# Reading a nanobody's interface with a DUF29 protein

Our starting design is a nanobody modelled against a largely helical surface of a DUF29 domain-containing protein from Pleurocapsales. Every structure and binding outcome here is a computed prediction, with no laboratory measurement behind it.

The target: MMVNEARLYNQDFNLWLEQTAIAIKNQDVANMDWEGLLETIEDMGASEKRALRSYVKRLIEHILKLKYWESERQYNQKHWEKEIVNFREEIKDILKDSPSLNSYLEENYQDWFRKSVKAMAKEFDLPKDIFEPLETILKDE

The starting nanobody: QVQLVESGGGLVQPGRSLRLSCAASGYRVIFYDMAWYRQAPGKQRELVASIFNRGRINYADSVKGRFTISRDNGKNTVYLQMNSLKPEDTAVYYCNVEEEDYWGQGTQVTVSS

Structure prediction before any mutation:
């Protein structure tokens, strides 16, 4: 999709936000940037699902690295452990703020796990048919 | 389409500073996890710094205290302020959108004594 550089939305997003908030407060339908408002709301909604998916996949990947990528562990163990903590915290915060995303997570978890395993198998050796339940990867050890 | 354009690299003496910029188009950086990675010749690409969508910031141990990641949502740009540069910081630096695995073309930073 080509970005339209003439729109205030694209030229000065912070100013667009301020002006749009004023338009909403005044119920100024005639001067509302409906295209920009819809795009922002859709991006916000997509952003939460995208973040949840990304953190869950990155969490799985880091757990797999920590457990199975022995040749790199001595150099990366502290980094991977720190990232695992960060991803768990972000997932917890998202689900606290948006409880409806629990169903989205549960519906997609097995697929995301399989894809994460497939991606990591390109980098290092993994046991056949590995799978960990969601509660196991979210558990702070 | 998404584009990430890195700039600000160059040749500097040890102990000096550089500021890298990553101008994004096609994305509002406020809605994404943004990161800087670097790759030295013959080495794997490594995370340098990240700034999460929700505001959490993370640094590699090797740069902590010297580098600062930030973003300017109005300019749709992510920055990496690099202070106290060392020869081991020499690498191509890449801007990255973590969720979509999109990368810029990179900017070369060379720290030479």
């Amino acid at each position: 999709m080509m970005v339209n550089e003439a729109r205030l939305y694209n030229q000065d997003f912070n100013l667009w936000l301020e002006q749009t908030a004023i338009a909403i407060k005044n119920q100024d339908v005639a001067n509302m940037d409906w295209e920009g408002l819809l795009e922002t709301i859709e991006d916000m909604g997509a952003s939460e699902k995208r973040a949840l998916r990304s953190y869950v996949k990155r969490l799985i990947e880091h757990i797999l690295k920590l457990k199975y990528w022995e040749s790199e562990r001595q150099y990366n163990q502290k980094h991977w452990e720190k990232e695992i903590v960060n991803f768990r915290e972000e997932i917890k915060d998202i689900l606290k703020d948006s409880p409806s995303l629990n169903s989205y997570l549960e519906e997609n978890y097995q697929d995301w796990f399989r894809k994460s395993v497939k991606a990591m198998a390109k980098e290092f050796d993994l046991p056949k048919d590995i799978f960990e339940p969601l509660e196991t990867i979210l558990k702070d050890e | 389409q998404v584009q990430l354009v890195e700039s600000g690299g160059g040749l500097v003496q040890p102990g000096r500073s550089l500021r890298l910029s990553c101008a994004a188009s096609g994305y509002r950086v406020i809605f994404y996890d943004m990161a800087w990675y670097r790759q030295a010749p013959g080495k794997q690409r490594e995370l340098v710094a990240s700034i999460f969508n929700r505001g959490r910031i993370n640094y590699a141990d090797s740069v902590k205290g010297r580098f600062t990641i930030s973003r300017d949502n109005g300019k749709n740009t992510v920055y990496l302020q690099m202070n106290s540069l060392k020869p081991e910081d020499t690498a191509v630096y890449y801007c990255n959108v973590e969720e979509e695995d999109y990368w810029g073309q990179g900017t070369q930073v060379t720290v030479s004594s």

Numbering runs sequentially along each chain, without an antibody scheme. The nanobody's CDR1 loop stretches from target Y9 and F13 across the helices carrying D43 through R58. CDR2 reaches toward target F87 and the acidic residues nearby, while CDR3 brings glutamates up to the target's arginines. Each trial changes the nanobody, beginning from the running best.

## 1. F31->W and N53->H

In CDR1, F31 rests on target D43, M44 and S47. In CDR2, N53 hydrogen bonds to that same serine.

The pair's predicted effect on binding is favorable, and it becomes the running best. W31 extends the packing to target T40 and hydrogen bonds to D43, while H53 bonds to target E48. The larger ring plausibly covers more of the helix, but we cannot divide the credit between the substitutions.

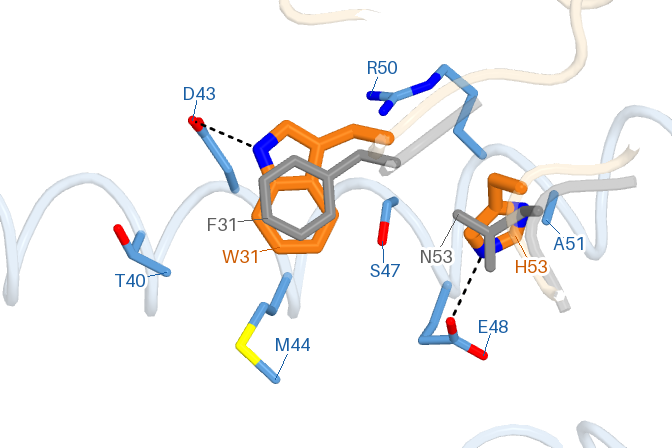
F31->W and N53->H near target T40, D43, M44, S47 and E48, with old side chains gray, new ones orange and target residues blue. Here and below, any dashes link polar atoms that lie close in one sampled model; some don't hold up in repeat predictions, and the text doesn't count them.

## 2. R28->Y

R28, in CDR1, lies against target Y9 and F13 and hydrogen bonds to the backbone of Y9.

This design is predicted to underperform the running best by a wide margin. The model cannot place it with confidence, so we have no new contacts to read. Perhaps a rigid ring cannot copy arginine's flexible reach.

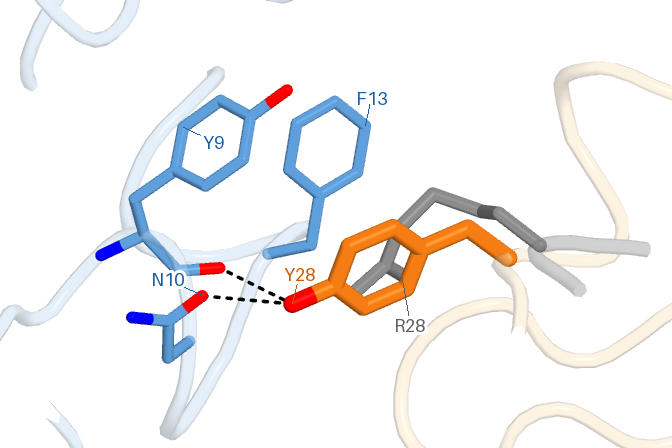
R28->Y beside target Y9, N10 and F13.

## 3. W31->I

W31 covers target T40, D43, M44 and S47, and its backbone bonds to target R50.

The substitution sharply reduces predicted affinity. Of those partners, I31 retains only S47. A short, branched side chain seems unable to span the patch.

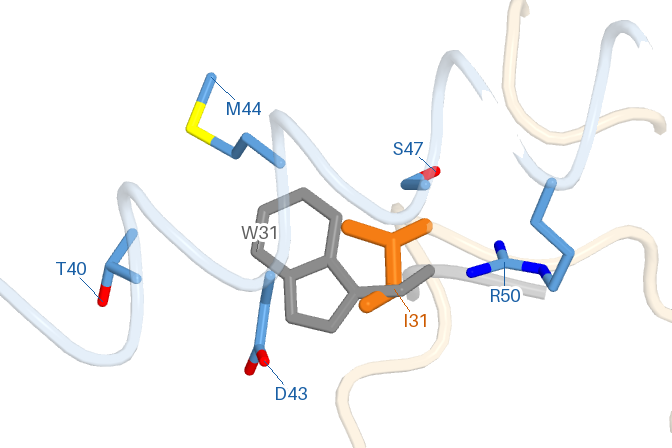
W31->I beside target T40, D43, M44, S47 and R50.

## 4. W31->F and E98->L

Here the tryptophan on the T40 to S47 patch changes together with CDR3's E98, which forms a salt bridge with target R58.

The expected effect on binding is unfavorable. F31 keeps much of the packing but lacks the hydrogen bond to target D43. L98 touches R58 without pairing with its charge, and binder D33 loses its own bridge to R58. Either substitution could be responsible.

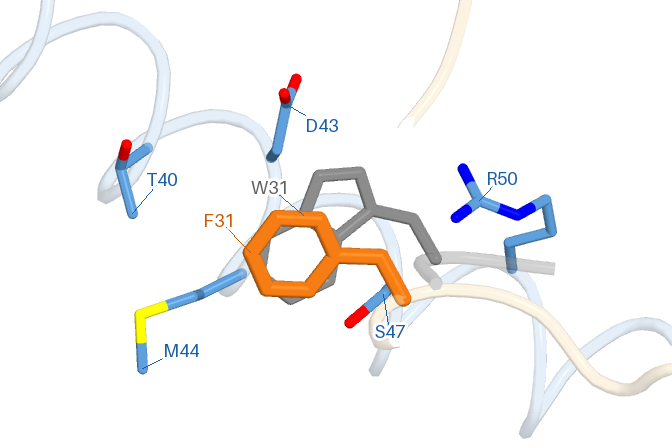
W31->F beside target T40, D43, M44, S47 and R50.

## 5. W31->V and N58->S

W31 again gives up its place over target D43 and M44. The other change is at CDR2's N58, which hydrogen bonds to target N86.

In the prediction, this pair falls behind the running best. V31 packs only against target S47, and S58 just grazes target K82, E83 and N86. Both side chains may simply be too short, though their effects are not separated.

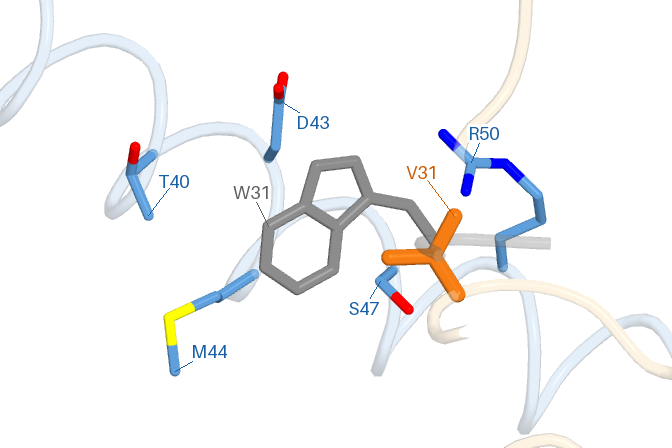
W31->V beside target T40, D43, M44, S47 and R50.

## 6. F52->H

F52, in CDR2, nestles against target Y55, F87 and E90.

Modelled affinity drops steeply, and no reliable binding arrangement emerges. Histidine is smaller and more polar, which probably suits this partly aromatic surface poorly.

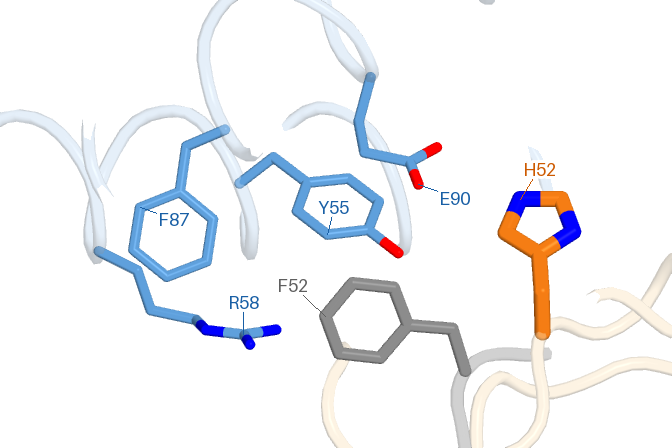
F52->H among target Y55, R58, F87 and E90.

## 7. Y32->M

The ring of CDR1's Y32 lies against target R50.

The computed effect on binding is unfavorable. M32 still touches R50, but the backbone bond from neighboring W31 to that arginine disappears. Tyrosine's flat ring may hold the arginine and the loop in register better than a flexible chain does.

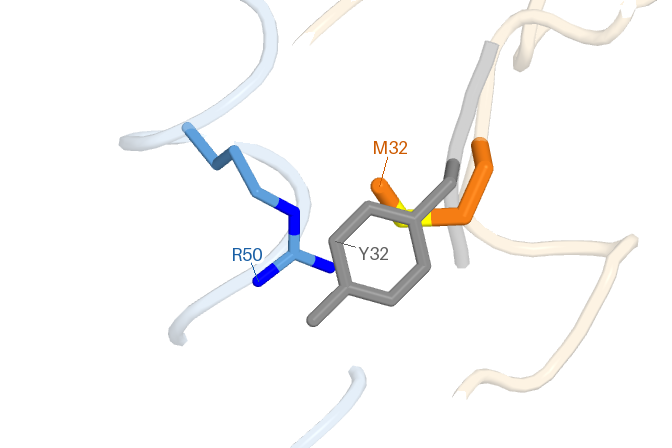
Y32->M beside target R50.

## 8. Y32->R

We stay with the tyrosine that packs against target R50.

This variant is predicted to trail the running best badly. R32 keeps the contact but brings positive charges together, and W31 again loses its backbone bond to R50. Repulsion probably adds to the cost of removing the ring.

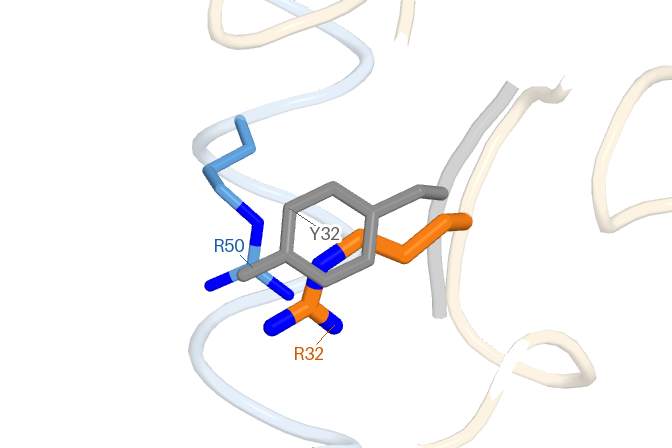
Y32->R beside target R50.

## 9. Y27->W

Y27 belongs to CDR1 and has no lasting contact with the target.

The substitution enhances predicted affinity, so we carry it forward. W27 makes no lasting contact either, leaving the gain unexplained by the interface. An influence on the loop's shape is possible, but that is a guess.

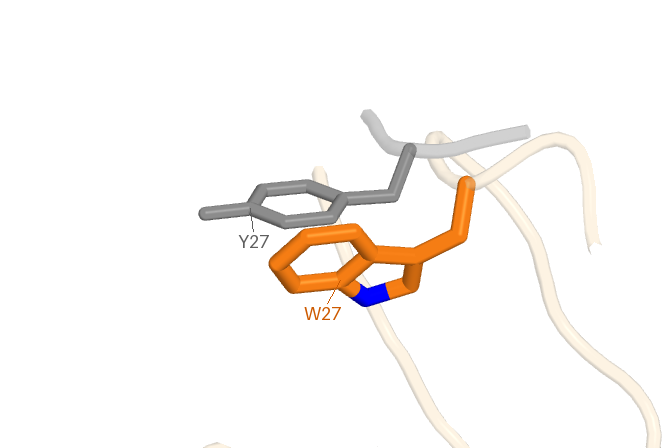
Y27->W, with no target residue close enough to be drawn.

## 10. R28->V and E100->K

R28 holds onto target Y9 and F13, whereas CDR3's E100 only brushes target R50 and R53.

The predicted effect on binding is strongly unfavorable. Neither replacement keeps a steady hold on the target. Losing the arginine's contacts is a plausible cause, but so is putting lysine near positive charges.

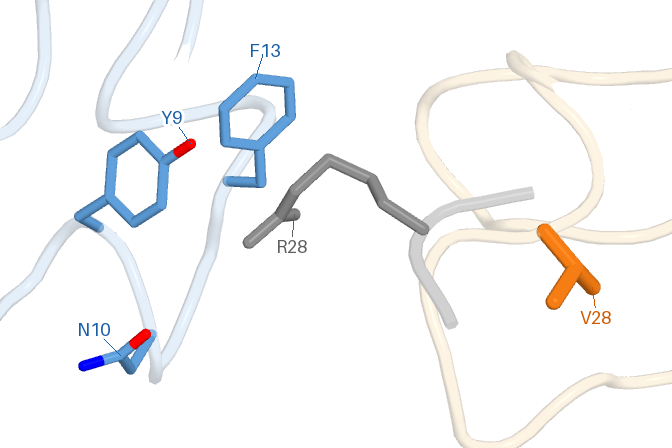
R28->V beside target Y9, N10 and F13.

## 11. R54->H and R56->F

Both arginines are in CDR2. R54 pairs with target E48 and D97 and touches I94, while R56 pairs with target E90 and touches N86.

The model puts this design far below the running best and finds no trustworthy placement for it. Removing positive charge opposite such an acidic surface is the likely problem, although we cannot say which arginine matters more.

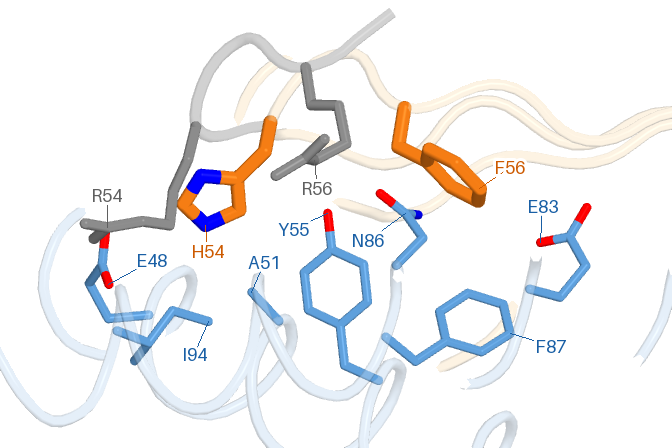
R54->H and R56->F near target E48, Y55, N86, F87 and I94.

## 12. W31->F and H53->G

W31 spans target T40 through S47. H53 also touches S47 and hydrogen bonds to target E48.

Together, these substitutions greatly reduce expected affinity. F31 no longer reaches T40, G53 has no stable contact, and binder F52 slips off target F87. Glycine may loosen CDR2 as well as removing a hydrogen bond, but its share is not isolated.

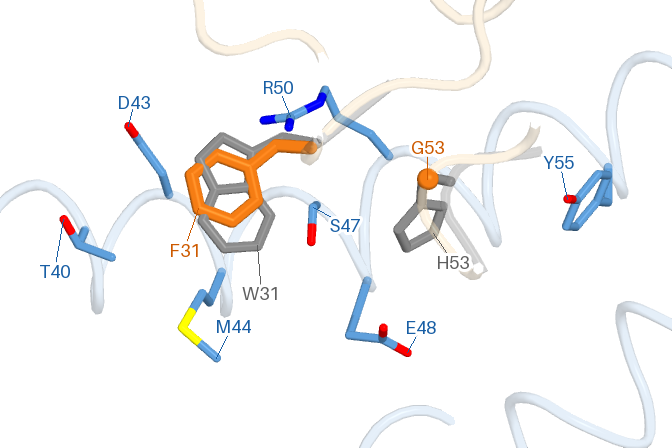
W31->F and H53->G near target T40, D43, M44, S47 and E48.

## 13. Y32->D and F52->Y

Y32 leans on target R50, and F52 on target Y55, F87 and E90.

For predicted binding, the combination is highly unfavorable. D32 gains a salt bridge to R50, yet W31's backbone bond there is lost. Y52 hydrogen bonds to target E83 and N86 but leaves F87. The new polar contacts apparently fail to repay the disturbed packing, whichever substitution is chiefly responsible.

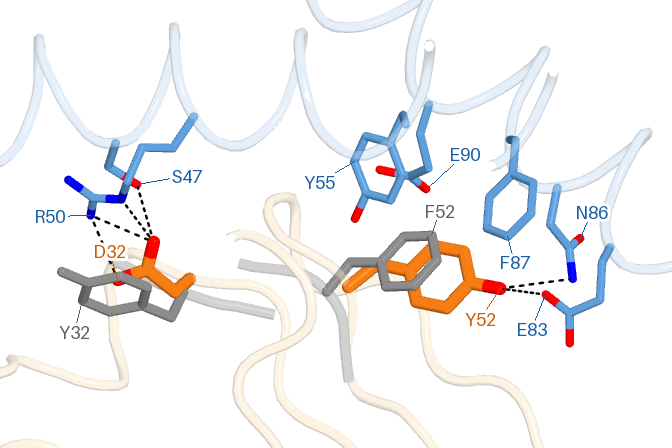
Y32->D and F52->Y near target R50, Y55, E83, N86 and F87.

## 14. W31->N

We return to the tryptophan lying across target T40, D43, M44 and S47.

Asparagine is predicted to underperform the running best. It keeps the backbone bond to target R50 but packs only on S47. As with isoleucine and valine, lost coverage seems the likeliest cost, though it does not explain why isoleucine fares worse still.

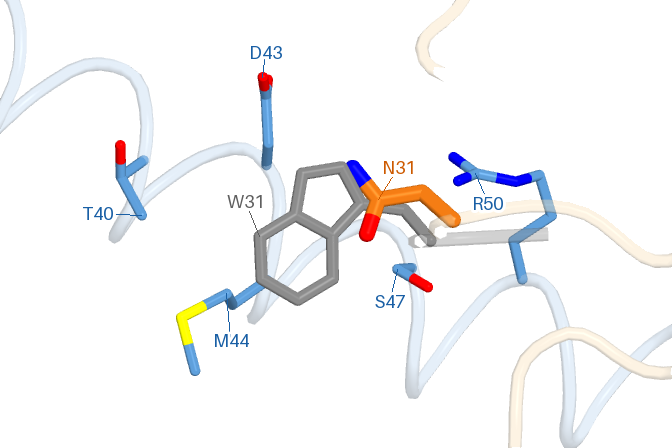
W31->N beside target T40, D43, M44, S47 and R50.

## 15. D33->W

D33, in CDR1, touches and hydrogen bonds to target Y55 and forms a salt bridge with target R58.

The substitution raises modelled affinity and joins the running best. W33 packs against target S54, Y55, R58 and F87, and binder I30 now meets target F13. A broad ring among aromatic and arginine side chains appears to be worth more than the polar bonds it replaces.

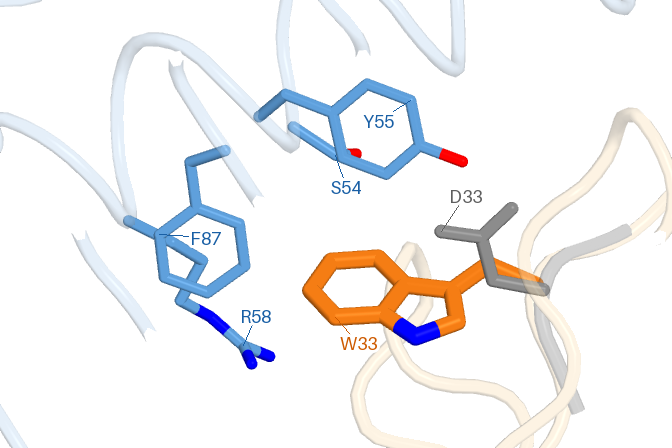
D33->W among target S54, Y55, R58 and F87.

## 16. R28->Y

This substitution now meets a design containing W27 and W33. Here R28 packs on target Y9 and F13 and hydrogen bonds to N10 and the Y9 backbone.

The computed effect on binding is severely unfavorable. Y28 keeps the Y9 packing and the N10 bond, but loses F13 and the backbone bond. Arginine seems better able to combine reach, packing and hydrogen bonding.

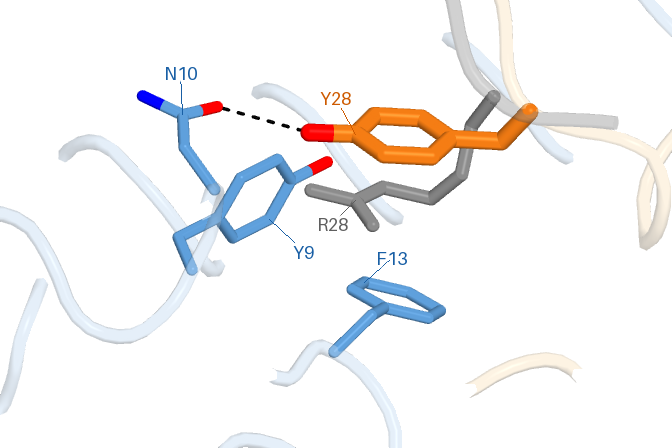
R28->Y beside target Y9, N10 and F13.

## 17. R56->Y

R56 now forms salt bridges with target E89, E90 and D93.

The resulting design is predicted to fall well short of the running best. Y56 turns to target Y55 and F87 and hydrogen bonds to E83, while binder I30 and W31 lose some contacts. New aromatic packing apparently cannot replace a positive charge at this acidic cluster.

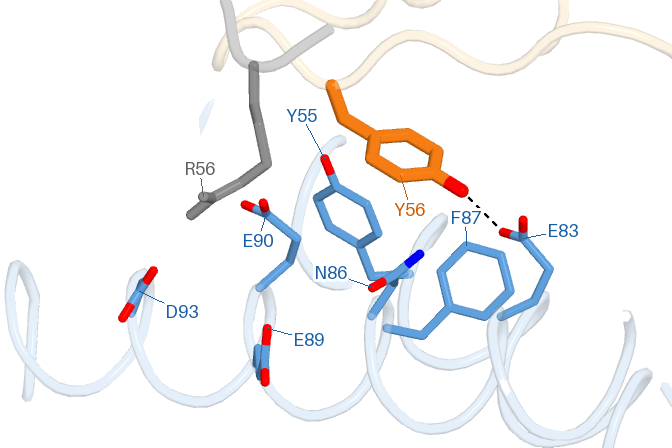
R56->Y near target Y55, E83, F87, E89, E90 and D93.

## 18. N58->D

Binder N58 hydrogen bonds to target K82 and E83.

The substitution markedly reduces predicted affinity. D58 forms a salt bridge with K82 and bonds to target N86, but loses E83, and binder F52 loses target F87. A neutral amide can serve both a positive and a negative neighbor, whereas aspartate is probably repelled by E83.

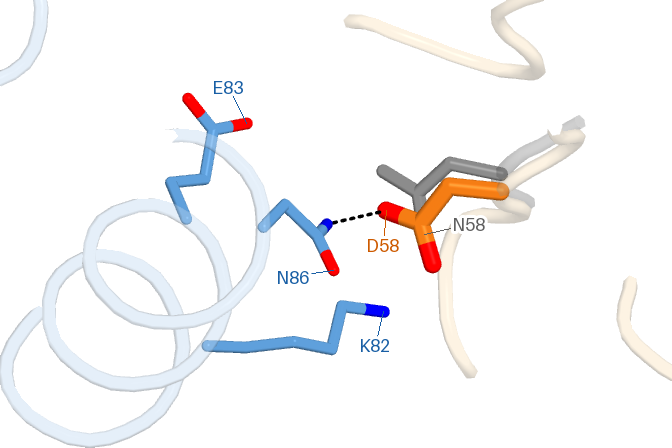
N58->D beside target K82, E83 and N86.

## What this target wants from a binder

The best design overall comes from trial 15 and carries Y27->W, F31->W, D33->W and N53->H. It is predicted to bind far better than the start, with a confidently modelled interface.

Its sequence: QVQLVESGGGLVQPGRSLRLSCAASGWRVIWYWMAWYRQAPGKQRELVASIFHRGRINYADSVKGRFTISRDNGKNTVYLQMNSLKPEDTAVYYCNVEEEDYWGQGTQVTVSS

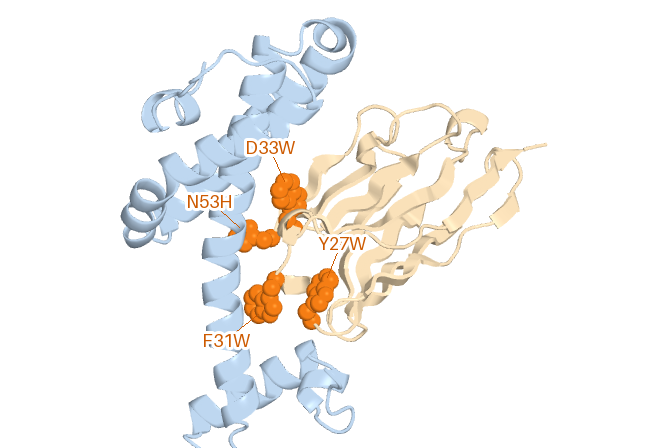
The whole final complex, with the target pale blue, the binder pale orange and side chains that differ from the start as orange spheres.

The predictions favor an aromatic core. W31 covers target T40, D43, M44 and S47, and Y32 lies against target R50. W33 and F52 share the surface around target Y55 and F87. Tryptophan is also preferred to tyrosine at binder position 27, for reasons the contacts do not reveal.

Around that core, the predictions favor long or polar side chains matched to their neighbors: R28 at target Y9, N10 and F13, R56 at the acidic E89, E90 and D93, and neutral N58 between target K82 and E83. Binder H53 bonds to target E48 and Y55, and binder E98 and E99 pair with target R58 and R50, though none of these is tested alone.

The changes to avoid, by these predictions, are shrinking the side chain at binder position 31, removing the ring or adding positive charge at 32, making 52 more polar, and replacing the arginines at 28 or 56. A new salt bridge is not enough by itself, especially when nearby packing is lost along the way.